Interviewer: The target is a gammaproteobacterial methylated-DNA--protein-cysteine methyltransferase: MSEAAQQFYAVIQGIPEGRLCSYGDIARLAGLPGQARRVGKLLSQTPSDTKLPWFRVINAQGKISFPIGSDGYQRQLDALIQEGSADVSGKIYWRQRRWP

The starting design is an 86-residue minibinder: FGGGKEIAEEPVTTKTGRELTLELLFNEATNELQVFIEDDDGPLDIFDFNLKTGKLTHIPDSEFADDAEQLNRVVRDAFQKYKASQ

Where do they meet?

Designer: Binder strands lie against the target's helical residues R37, G40, K41 and S44, and the fourth strand pairs with a target loop at S65. Binder loops add contacts around them. All structures and binding effects here are computed, not measured.

Interviewer: Binder E23, on the second strand, grazes target K41. With E23->D, is binding tightened or loosened?

Designer: Tightened, by the look of the prediction, so this mutant becomes the incumbent, the design we build on. D23 packs against target K41 and forms a salt bridge with it. Binder E9 also bridges to that lysine, and binder F36 meets target G40. The shorter acid probably places its charge better.

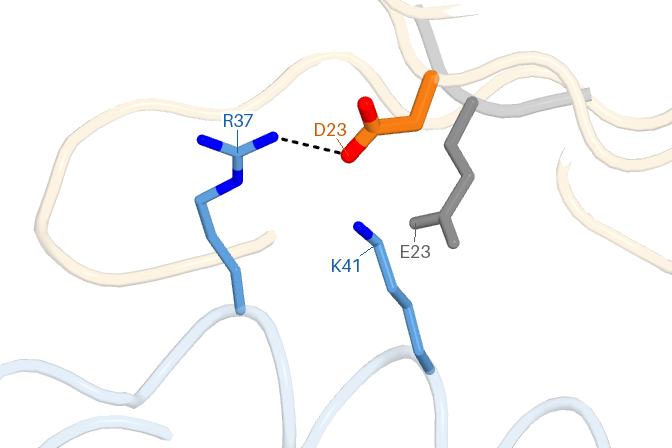
E23->D near target R37 and K41, with the old side chain gray, the new one orange and target residues blue. Here and below, any dashes link polar atoms that lie close in one sampled model; the description keeps to bonds found in a majority of the models.

Interviewer: Binder loop residue D41 rests on target A60. Is binding better after D41->V, or not?

Designer: Not. It's predicted to be far worse, with no reliable pose to inspect. A branched, nonpolar side chain may suit this loop poorly.

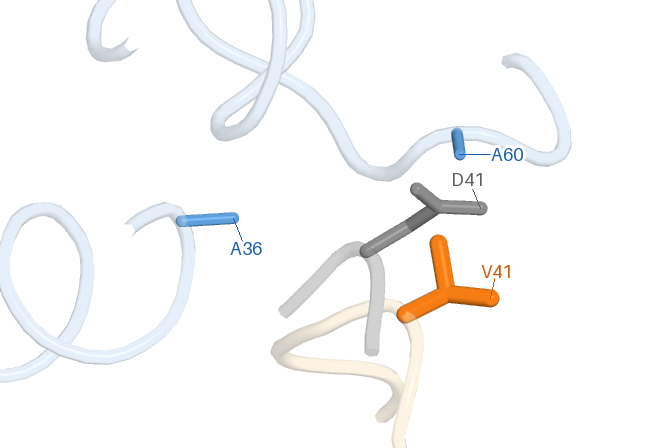
D41->V beside target A36 and A60.

Interviewer: Binder T57, in a loop, only brushes target P67. T57->A: keep or toss?

Designer: Either. Predicted binding is about the same, so the incumbent stays. Alanine is just as peripheral, and a new salt bridge from binder D40 to target R37 brings no evident benefit.

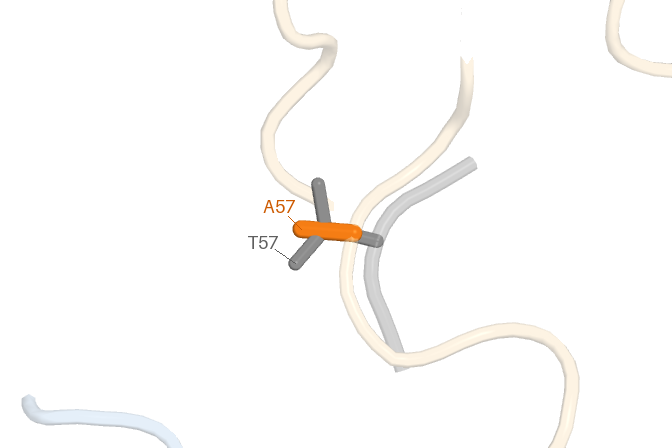
T57->A, with no target residue near enough to draw.

Interviewer: Binder loop residue P43 sits against target Y23 and G40, and its backbone hydrogen-bonds to target S65. Does the P43->A mutant retain less affinity than the incumbent?

Designer: Yes, far less in the prediction, and its placement is uncertain. Proline's ring plausibly supplies both packing and loop rigidity.

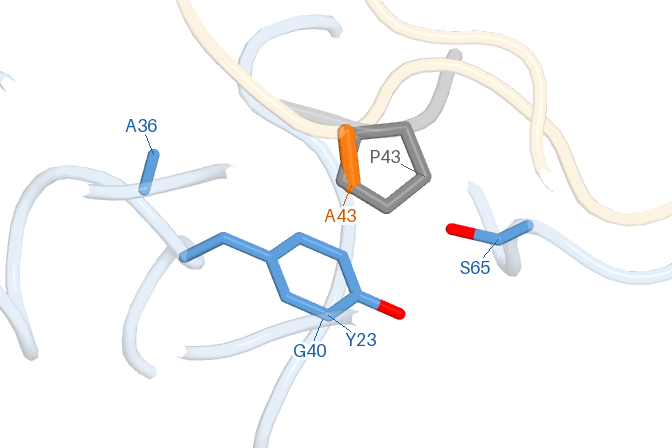
P43->A among target Y23, A36, G40 and S65.

Interviewer: Binder L25, on the second strand, hardly reaches target S44. How should L25->F rank against the incumbent?

Designer: About level in modelled binding, so it isn't adopted. The ring packs against target K41 and S44, but binder D23 loses its packing and salt bridge with that lysine. Gain and loss may cancel.

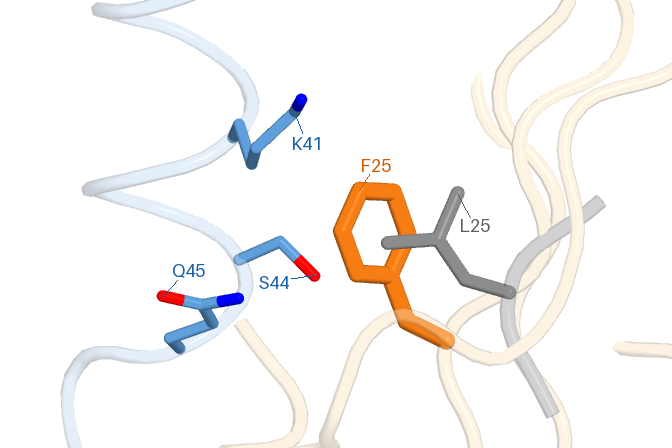
L25->F beside target K41, S44 and Q45.

Interviewer: Binder loop residue H58 lies against target P67, G69 and S70. Is binding preserved, improved or reduced following H58->N?

Designer: Reduced, as computed. Asparagine keeps only the P67 contact, suggesting that it covers this target loop less well than the ring does.

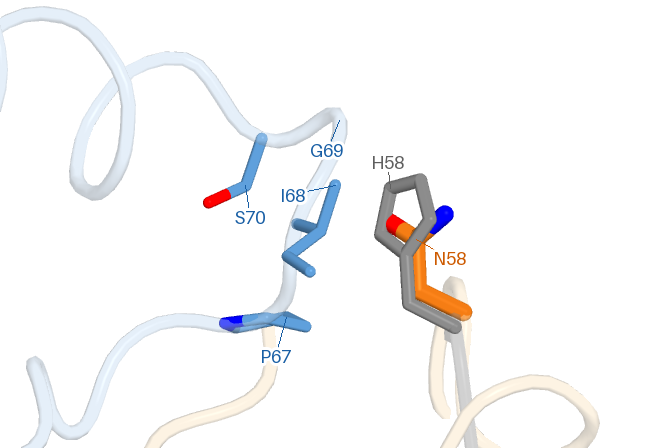
H58->N against target P67, I68, G69 and S70.

Interviewer: Binder F36, on the third strand, contacts target G40 and S44, while binder loop residue G42 skims target A36 and R37. Binder I46, on the fourth strand, pairs backbones with target S65 and packs against it and F66. With F36->H + G42->L + I46->K, is binding tightened or loosened?

Designer: Greatly loosened, the prediction says, and no dependable pose emerges. Polar groups at packing positions or a crowded loop could be responsible, but no single substitution can be blamed.

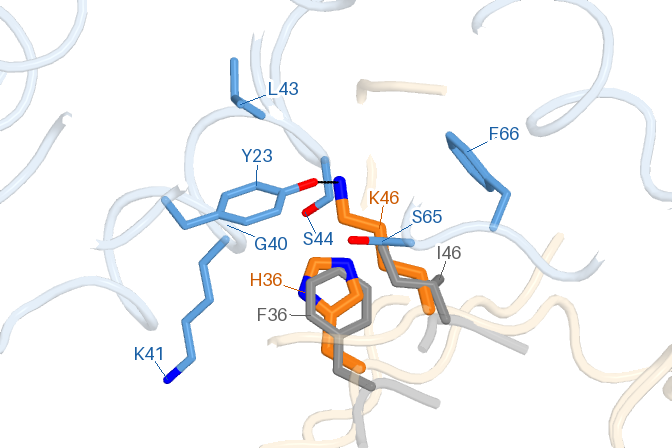
I46->K and F36->H, with target residues including G40, S44, S65 and F66.

Interviewer: Take binder G42 alone, at the fringe of target A36 and R37. Is binding better after G42->D, or not?

Designer: Not. Expected binding is far worse, despite the nearby arginine. There's no trustworthy pose, but the loop may need glycine's small size or backbone freedom.

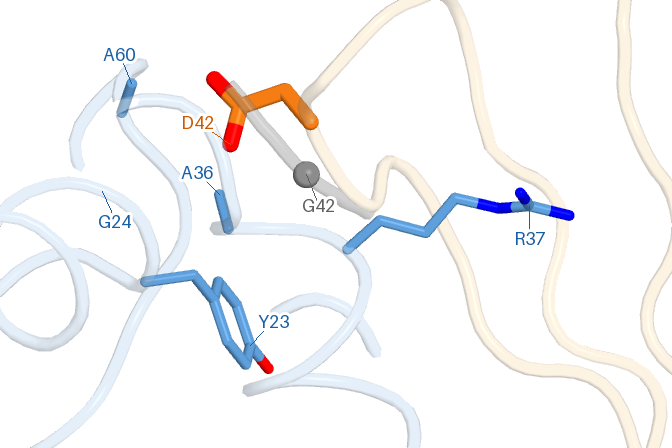
G42->D near target Y23, G24, A36, R37 and A60.

Interviewer: Back to binder H58, on target P67, G69 and S70. H58->E: keep or toss?

Designer: Toss; predicted binding worsens sharply, and the complex can't be placed with confidence. Like asparagine, glutamate lacks the ring, and its charge may add a penalty.

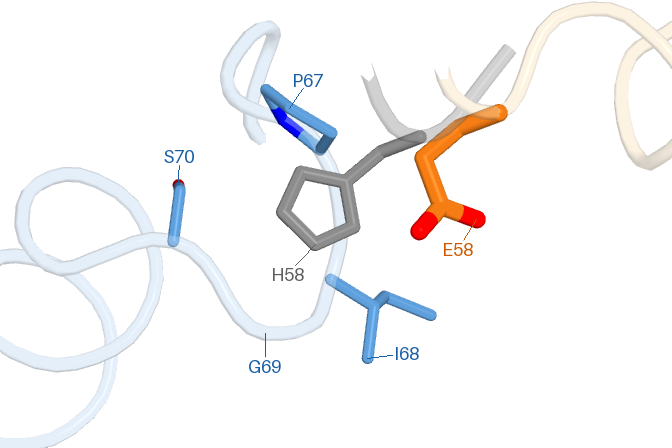
H58->E against target P67, I68, G69 and S70.

Interviewer: Binder F1, at the chain's tip, nestles among target L43, S44, W54 and F66. Binder D41 touches target A60, and binder G42 borders target A36 and R37. Does F1->Q + D41->I + G42->M retain less affinity than the incumbent?

Designer: Yes, much less as modelled, without a credible pose. Losing aromatic packing may hurt, though the other positions have each proved sensitive alone.

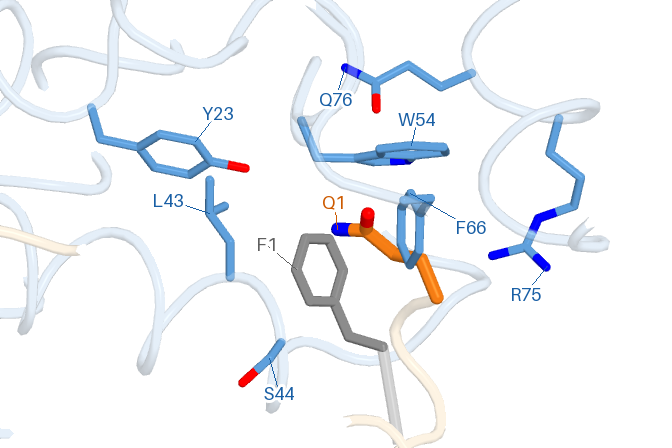
F1->Q, with target residues including L43, S44, W54 and F66.

Interviewer: Binder P43 still contacts target Y23, G40 and S65. How should P43->M rank?

Designer: Below the incumbent in predicted binding. Methionine merely grazes target Q61. Binder L44 switches its backbone hydrogen bond from target N59 to S65, and binder D41 leaves target A60. The loop seems to shift without proline.

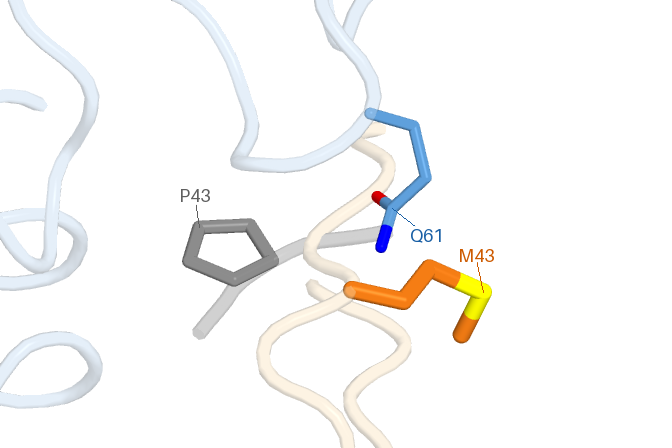
P43->M near target Q61, with the old binder laid onto the new pose.

Interviewer: Binder D23 has packing and a salt bridge with target K41. Is binding preserved, improved or reduced following D23->W?

Designer: Reduced, by the prediction. Tryptophan spreads over target R37, G40 and K41, but the lysine loses its bridges to binder positions 23 and 9, and binder F36 leaves target G40. Extra bulk apparently can't replace well-placed charge.

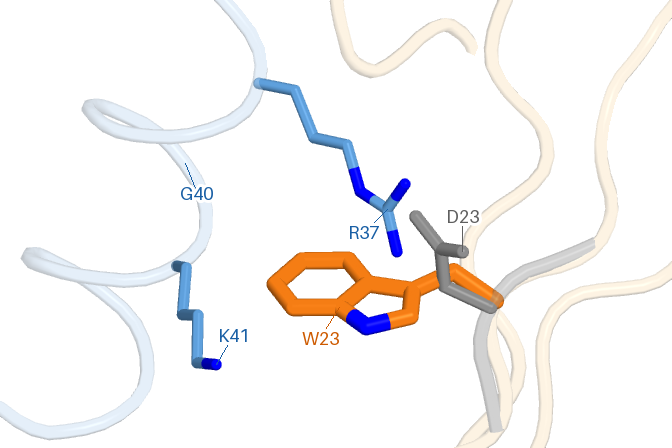
D23->W over target R37, G40 and K41.

Interviewer: Binder L25 lightly touches target S44, binder D41 rests on target A60, and binder loop residue E63 skims target Q61. With L25->P + D41->P + E63->M, is binding tightened or loosened?

Designer: Loosened greatly, as computed, leaving no reliable contacts to read. The prolines might distort the strand and loop, but the effects can't be separated.

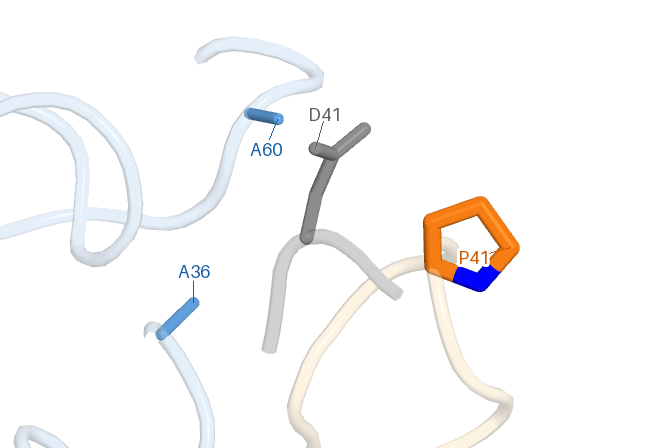
D41->P beside target A36 and A60.

Interviewer: In the binder's loops, T30 has no consistent target contact, T57 brushes target P67, and D61 brushes target I68. Is binding better after T30->K + T57->A + D61->K, or not?

Designer: Better, yes, in the prediction, and all three enter the incumbent. K61 packs against target I68, while K30 and A57 gain no contacts and binder P43 loses its hydrogen bond to target S65. Lysine's long nonpolar stem may help, as might the changed charge. T57->A alone is neutral, but neither lysine is tested separately.

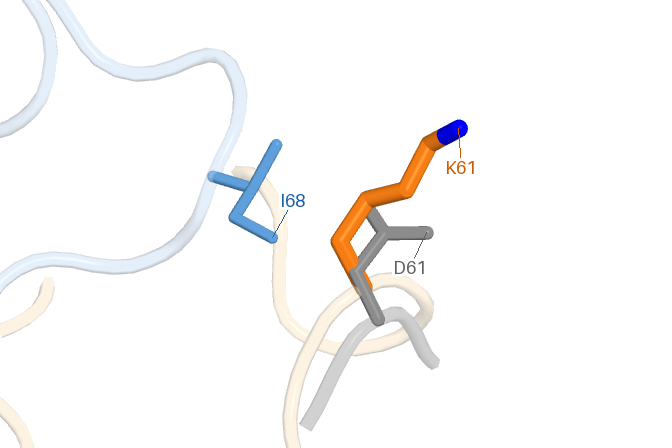
D61->K next to target I68.

Interviewer: Binder F1 sits among target L43, S44, W54 and F66. F1->Y: keep or toss?

Designer: Keep; modelled binding improves, making this the incumbent. Tyrosine retains that packing and hydrogen-bonds to target Y23. The backbones of binder G4 and P43 gain hydrogen bonds to target S44 and S65 respectively, though binder D23 loses its packing against target K41. The hydroxyl probably adds a polar anchor without spoiling the ring's fit.

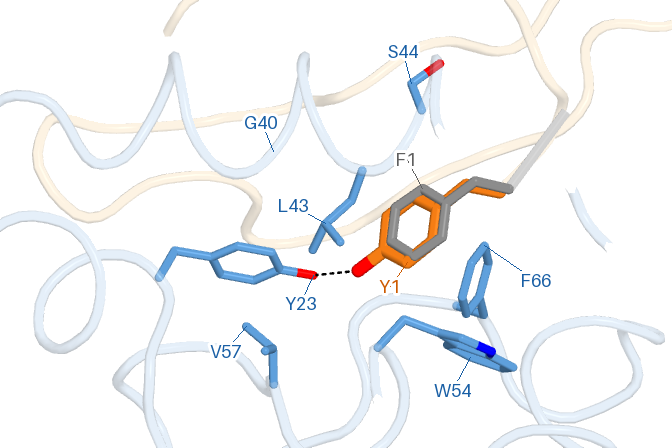
F1->Y, with target residues including Y23, L43, S44, W54 and F66.

Interviewer: Binder Q34, on the third strand, scarcely meets target F66. Does Q34->I retain less affinity than the incumbent?

Designer: Yes, far less is predicted. Isoleucine makes no lasting target contact, and binder G4 loses its bond to target S44, while binder D23 regains packing against target K41. These small changes don't explain so large a drop.

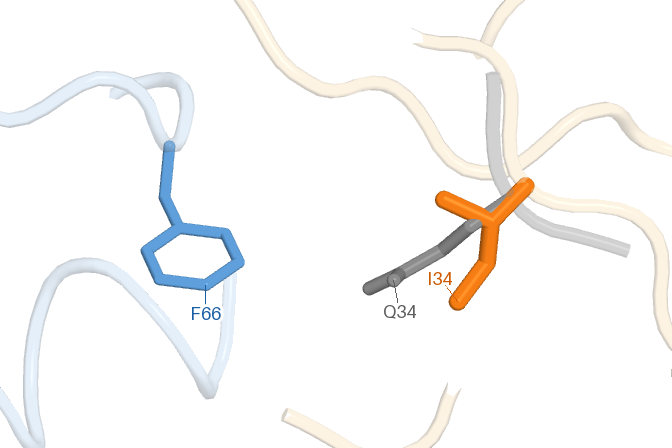
Q34->I near target F66.

Interviewer: Binder F36 now rests against target G40. How should F36->L rank against the incumbent?

Designer: Far above it in predicted binding, so it takes over. Leucine packs against target S44. Backbone-to-backbone hydrogen bonds form from binder Y1 to target L43 and T46, and from binder G2 to target S44, while the bonds from binder G4 and P43 disappear. The smaller side chain may let the binder's N-terminus settle closer.

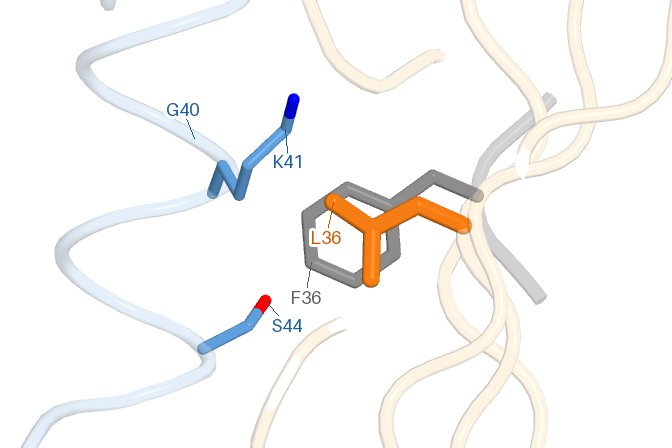
F36->L beside target G40, K41 and S44.

Interviewer: Which design ranks best overall?

Designer: The one carrying F1->Y + E23->D + T30->K + F36->L + T57->A + D61->K. Its interface is confidently modelled, and its predicted binding is far better than the start's: YGGGKEIAEEPVTTKTGRELTLDLLFNEAKNELQVLIEDDDGPLDIFDFNLKTGKLAHIPKSEFADDAEQLNRVVRDAFQKYKASQ

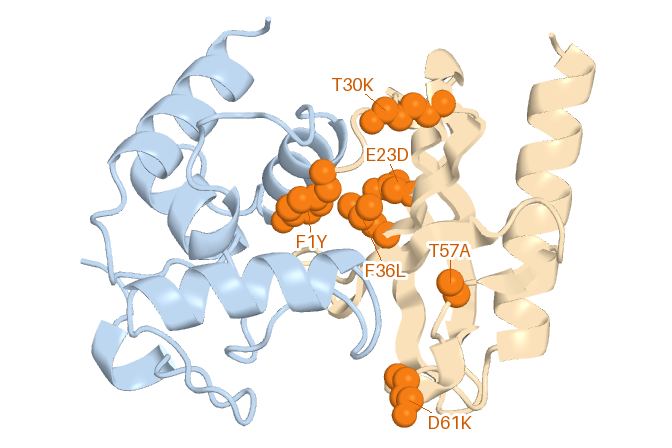
The final complex, with the target pale blue, the binder pale orange and side chains that differ from the start as orange spheres.

Interviewer: What does this target want from a binder?

Designer: The predictions favor tyrosine at binder position 1, packed among target L43, S44, W54 and F66 and hydrogen-bonded to target Y23. They prefer leucine to phenylalanine at binder position 36. Binder acids E6, E9 and E38 pair with target K41 and R37, and aspartate is preferred at binder position 23, although its salt bridge isn't among the final contacts.

Along the target's S65 to S70 loop, the favored design keeps binder I46 for backbone pairing, F47 for packing and H58 for its ring. The binder lysines at 30 and 61 are supported only as part of a group.

The predictions argue against replacing binder D41, G42 or P43, which probably shape their loop, or putting isoleucine at 34. A residue with little target contact isn't necessarily free to change, and added aromatic bulk brings no predicted gain here when it costs a salt bridge.